Researcher: The target is a bacterial 2-amino-4-hydroxy-6-hydroxymethyldihydropteridine pyrophosphokinase, and the binder is a 63-residue minibinder.

Target: MRIFIGIGSNLGDRRKNIERVIEEIKHLNIIKVKKVSNLYETEPVGGPPQDKFLNGVIEIETSISPKILLALLKTIEEEMGRKPSDVKWGPRQIDLDILLFGDLVIDDFDLKIPHPLMHKRRFVIEPLSEIAPEVMHPVLNKSISELFSPLKSNEKQ

Starting design: MKKKKRKKGGKRDDELIQMKEDFELLGELFKEARNEGDNKLLPRLGVVYIKIMSLARKYLKRQ

How does the binder sit?

Modeller: Every structure and outcome here is computed, and none has been checked by experiment. Two binder helices cover a mostly helical patch. The binder's Leu25, Leu29, Val48 and Ile52 meet a nonpolar strip formed by target Ile64, Ile68, Ala71 and Leu72. Alongside, binder Lys40, Arg44 and Lys51 pair with target glutamates. Each trial changes the working design, the best binder so far.

Researcher: What do Leu26Asp and Leu29Trp do in the first helix?

Modeller: They bring a large predicted loss, with no reliable placement of the binder. Leu26 only grazed target Ile68, while Leu29 rested against target Ile64. Either a charge or a bulky ring may fit poorly beside this nonpolar strip.

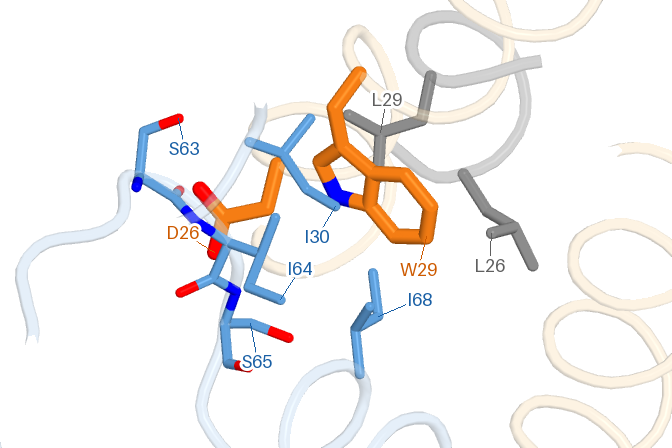
Leu26Asp and Leu29Trp overlaid on the earlier pose near target Ile64 and Ile68, with old side chains gray, new ones orange and target residues blue. Only one of the repeated predictions is pictured each time, with dashes for its possible hydrogen bonds; the description keeps to bonds found in a majority of the models.

Researcher: And Leu29Phe with Val47Ser?

Modeller: That variant is far less likely to bind, by the model. Phe29 keeps target Ile64 and reaches Ile30, and Ser47 still touches target Thr75. However, binder Leu41 loses target Ile30 and binder Leu25 loses target Ile68, so the ring may displace its neighbours.

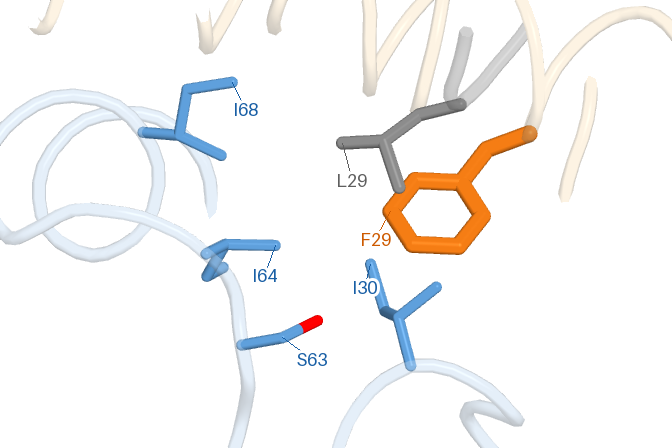
Leu29Phe beside target Ile30, Ile64 and Ile68.

Researcher: How about Lys11Asn in the opening loop and Lys51Tyr in the second helix?

Modeller: They underperform badly in silico. Lys11 was hardly involved. Tyr51 retains target Ala71 and Lys74, but loses Thr75 and the salt bridge to Glu78. Removing that charge pair is the likelier cause.

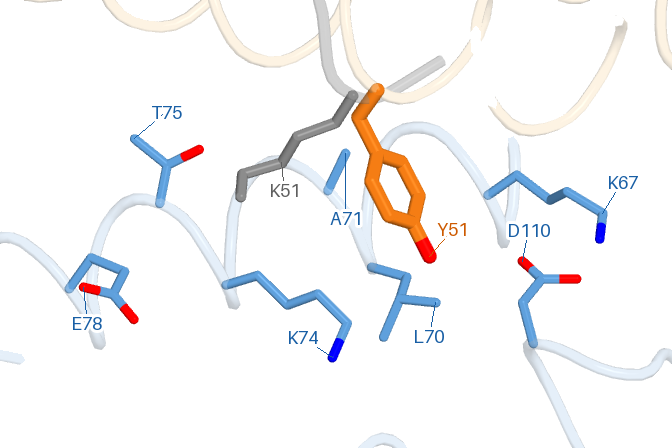
Lys51Tyr among target Ala71, Lys74, Thr75 and Glu78.

Researcher: What happens with Lys40Thr and Arg44Asn?

Modeller: They are predicted to destabilize the complex severely, and no convincing pose emerges. Both old residues formed salt bridges with target Glu24, and Arg44 also with Glu79. Short, neutral replacements probably leave those acids without partners.

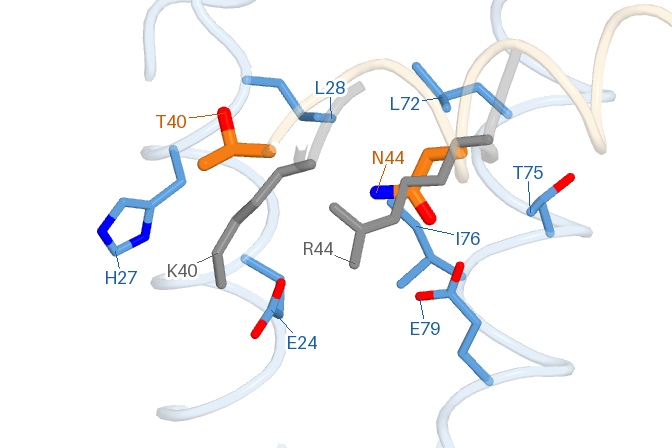
Lys40Thr and Arg44Asn overlaid on the earlier pose near target Glu24 and Glu79.

Researcher: What about Lys2Phe and Lys40Tyr, both in loops?

Modeller: They give a predicted gain and enter the working design. Lys2 had no lasting contact, whereas Phe2 nestles against target Ser65, Pro66, Phe101 and Leu104, with a backbone hydrogen bond to Ser63. Tyr40 trades the salt bridge to target Glu24 for a hydrogen bond and lies against His27 and Leu28. Both rings cover more surface, so either could be responsible.

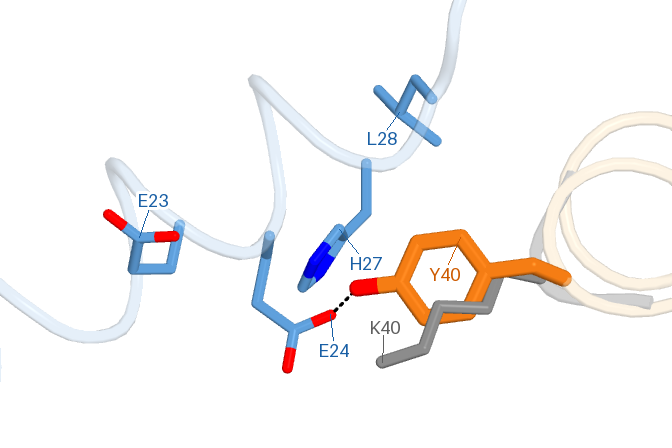
Lys40Tyr beside target Glu24, His27 and Leu28.

Researcher: How do Leu25Phe and Val48Asn fare?

Modeller: The model finds them very harmful and cannot place the binder with confidence. Leu25 sat against target Ile64 and Ile68, and Val48 against Ala71 and Leu72. The ring may crowd the strip, or the amide may be buried without hydrogen-bond partners.

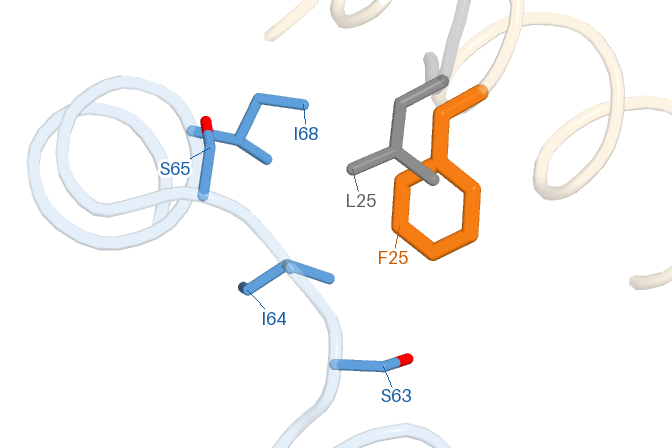
Leu25Phe near target Ile64 and Ile68.

Researcher: Suppose Tyr40Lys comes with Leu55Ser?

Modeller: The pair is predicted to be harmless but no better, so it is not kept. Lys40 touches only target His27, while Ser55 replaces leucine's contact with target Asp110 by a hydrogen bond. The effects may cancel, or both may be small.

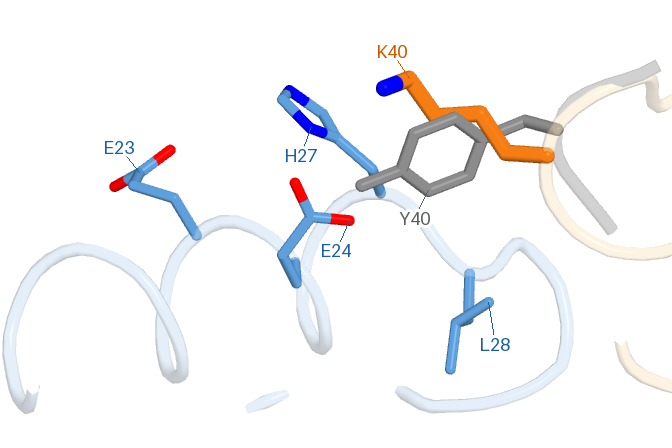
Tyr40Lys near target Glu24, His27 and Leu28.

Researcher: And Leu41Met with Arg62Lys, in the second helix?

Modeller: They underperform in silico. Met41 keeps target Ile30 and adds Leu28, and position 62 only brushes target Phe109 either way. These contacts don't explain the loss.

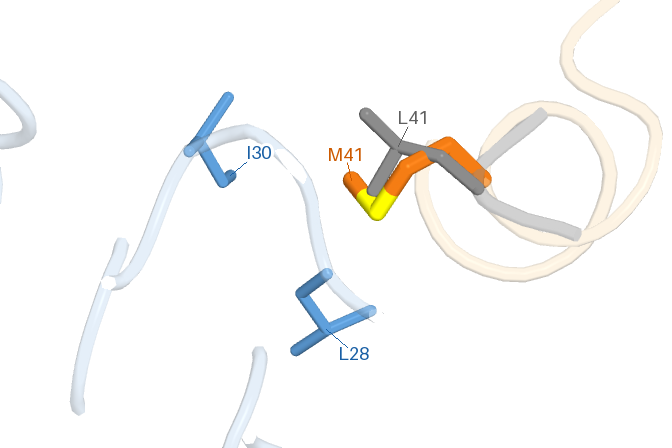
Leu41Met beside target Leu28 and Ile30.

Researcher: What comes of Arg44Ser and Arg62Thr?

Modeller: A large predicted loss, with no dependable pose. Arg62 was marginal, so suspicion falls on position 44, where serine has neither the reach nor the charge to bridge target Glu24 and Glu79.

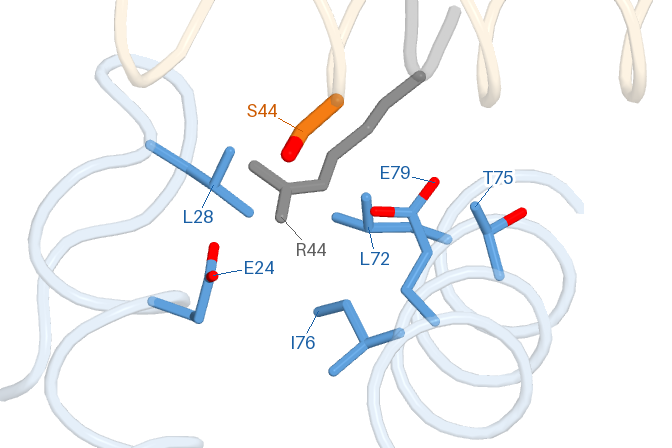
Arg44Ser near target Glu24, Thr75 and Glu79.

Researcher: How about Asp22Tyr and Tyr59Glu, one in each helix?

Modeller: By the model, the binder becomes much less likely to bind. Tyr22 leans against target Lys67 and Ile68 but gives up the hydrogen bond to Ser65. Glu59 loses tyrosine's hydrogen bonds to target Lys67 and Asp110, and may be repelled by that acid. Either change could be costly.

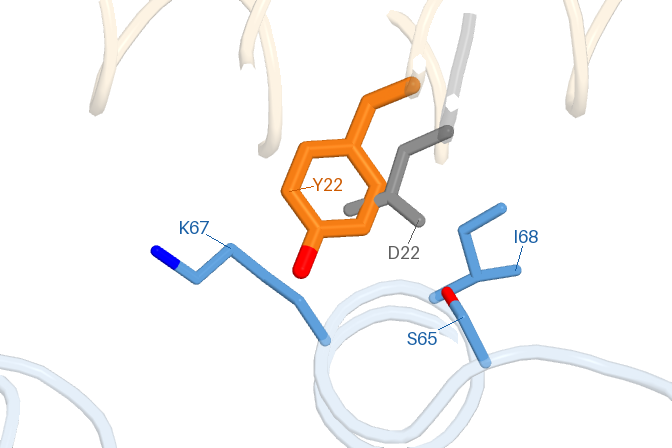
Asp22Tyr beside target Ser65, Lys67 and Ile68.

Researcher: What do Asp38Gly and Arg44His do?

Modeller: They are predicted to destabilize the complex, and the pose changes. Gly38 drops a faint contact with target Asn29. His44 abandons target Glu24 and Glu79 for Ile64, Ile68 and the backbone of Ser65. Arginine's salt bridges may therefore help set the binder's position.

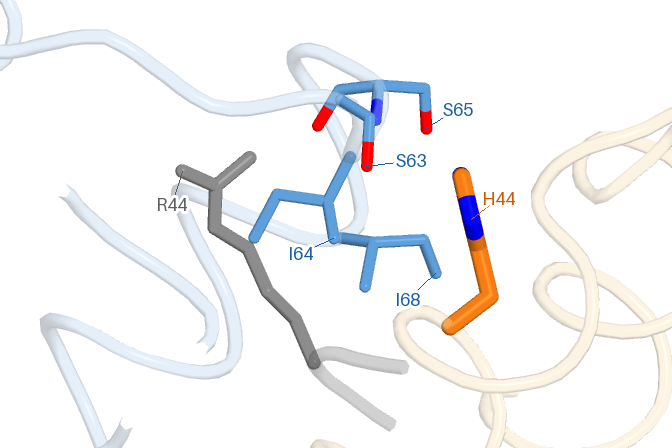
Arg44His near target Ile64, Ser65 and Ile68, with the old binder overlaid on the new pose.

Researcher: And Tyr40His with Val47Tyr?

Modeller: The prediction is essentially unchanged, and the working design stays. His40 keeps target His27 but loses Glu24 and Leu28, while Tyr47 meets target Thr75 as valine did. Both positions seem to allow some variety.

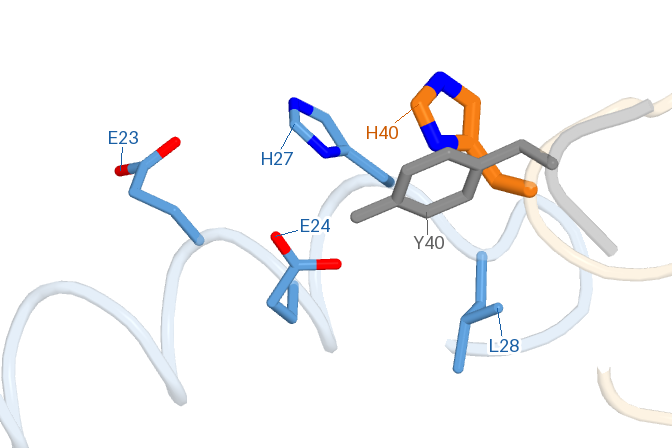
Tyr40His near target Glu24, His27 and Leu28.

Researcher: What about Lys4Tyr and Val48Gln?

Modeller: They underperform sharply in silico, leaving the pose uncertain. Lys4 lay against target Leu104, so its change may matter. Still, glutamine puts a longer, polar group where valine fitted against target Ala71 and Leu72.

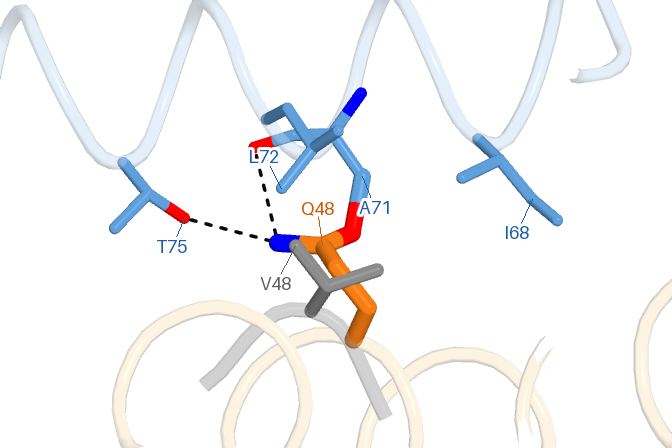
Val48Gln near target Ala71 and Leu72.

Researcher: How do Lys8Glu and Val48Glu compare with the working design?

Modeller: They are predicted to be very harmful, again without a trustworthy pose. Lys8 had no persistent contact, which points toward the cost of burying a charge against target Ala71 and Leu72. Every polar replacement at position 48 has accompanied a large loss, though always with a second change.

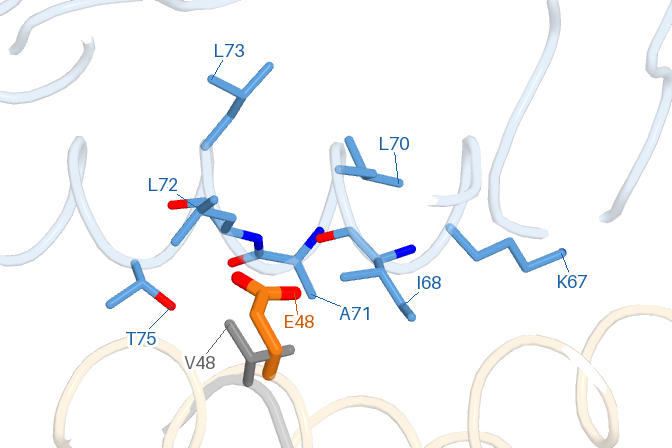
Val48Glu overlaid on the earlier pose near target Ala71 and Leu72.

Researcher: What happens with Ile52Leu and Leu55Ser?

Modeller: They outperform the working design in silico and are carried forward. Leu52 keeps target Lys67 but lets go of Ala71. Ser55 hydrogen-bonds to target Asp110, plausibly suiting an acid better than leucine does. Ser55 also appeared in a neutral trial, so neither change earns sole credit.

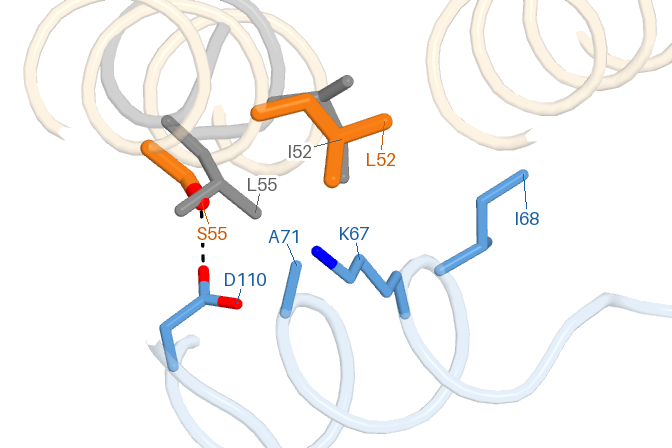
Ile52Leu and Leu55Ser beside target Lys67, Ala71 and Asp110.

Researcher: And Asp38Ser with Lys51Gly?

Modeller: That is a large predicted loss. Asp38 contributed little contact, but Gly51 gives up target Ala71, Lys74, Thr75 and the Glu78 salt bridge. Glycine can also weaken a helix. As with tyrosine here, the missing charge pair is a plausible cause.

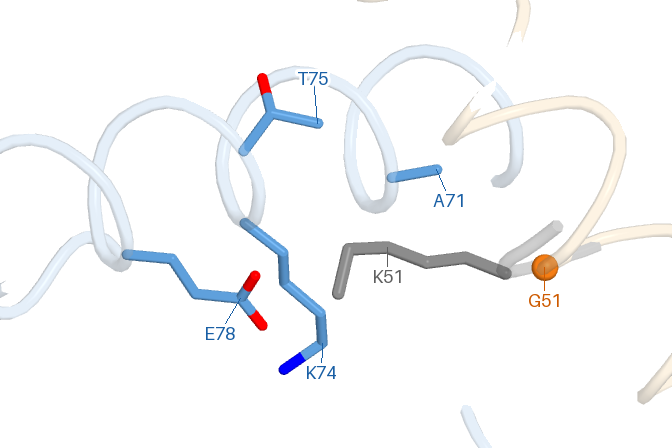
Lys51Gly near target Ala71, Lys74, Thr75 and Glu78.

Researcher: What do Leu29Phe and Leu41Phe do together?

Modeller: The model makes this variant far less likely to bind. Phe29 trades target Ile68 for Ile30, and Phe41 adds target Leu28 and Leu72. Meanwhile, binder Leu25 loses target Ile64, and binder Tyr40 loses target Glu24 and Leu28. The extra bulk seems to disturb the surrounding fit.

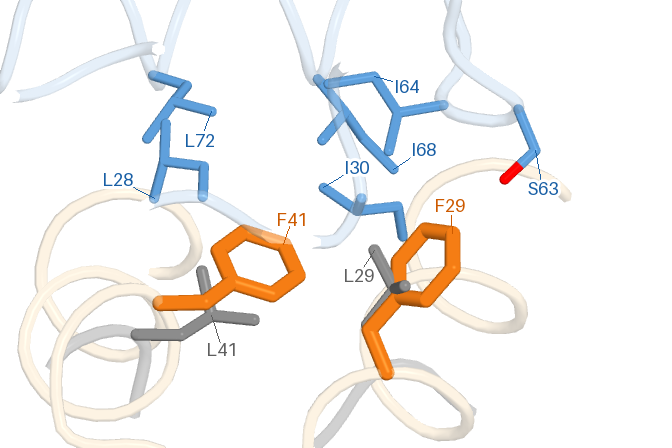
Leu29Phe and Leu41Phe among target Leu28, Ile30, Ile64 and Leu72.

Researcher: How about Met1Gln and Lys3Thr, at the start of the chain?

Modeller: They make no real difference in silico and are not kept. Gln1 drops a glancing contact with target Ser63, and Thr3 just skims the target's Met1. Neither position appears to carry the interface.

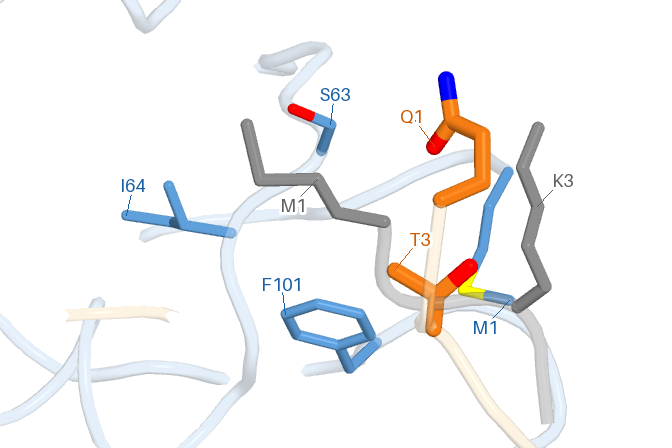
Met1Gln and Lys3Thr near target Met1 and Ser63.

Researcher: Which design is best overall?

Modeller: The one carrying Lys2Phe, Lys40Tyr, Ile52Leu and Leu55Ser. It is far more likely to bind than the start, by the model, and its interface is confidently predicted.

Final design: MFKKKRKKGGKRDDELIQMKEDFELLGELFKEARNEGDNYLLPRLGVVYIKLMSSARKYLKRQ

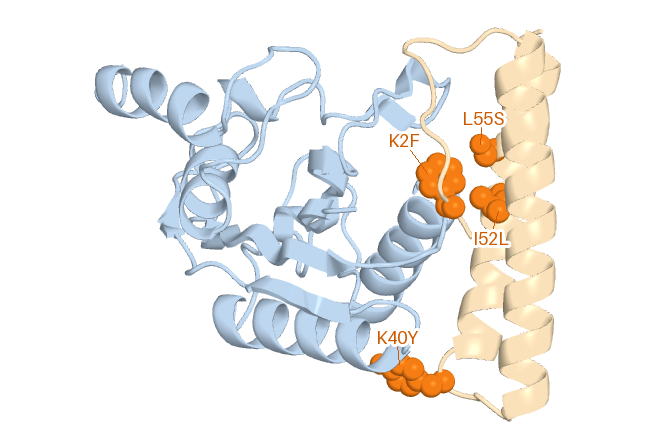
The whole final complex, with the target pale blue, the binder pale orange and side chains that differ from the start as orange spheres.

Researcher: What does this target want from a binder?

Modeller: Changes came in pairs, so individual preferences are inferred. The predictions favor modest aliphatic side chains at binder positions 25, 29, 41 and 48, covering target Ile30, Ile64, Ile68, Ala71 and Leu72. They also favor long, positive side chains beside that strip: Arg44 for target Glu24 and Glu79, and Lys51 for target Glu78.

Around the rim, they favor Phe2 near target Phe101 and Leu104, Asp22 bonding to target Ser65, and Leu52 with Ser55 near target Lys67 and Asp110. Tyr40 fits, though positions 40 and 47 look more tolerant. They disfavor aromatic rings at 25, 29 and 41, polar or charged groups at 48, an acid at 59, and loss of the positive charge at 44 or 51.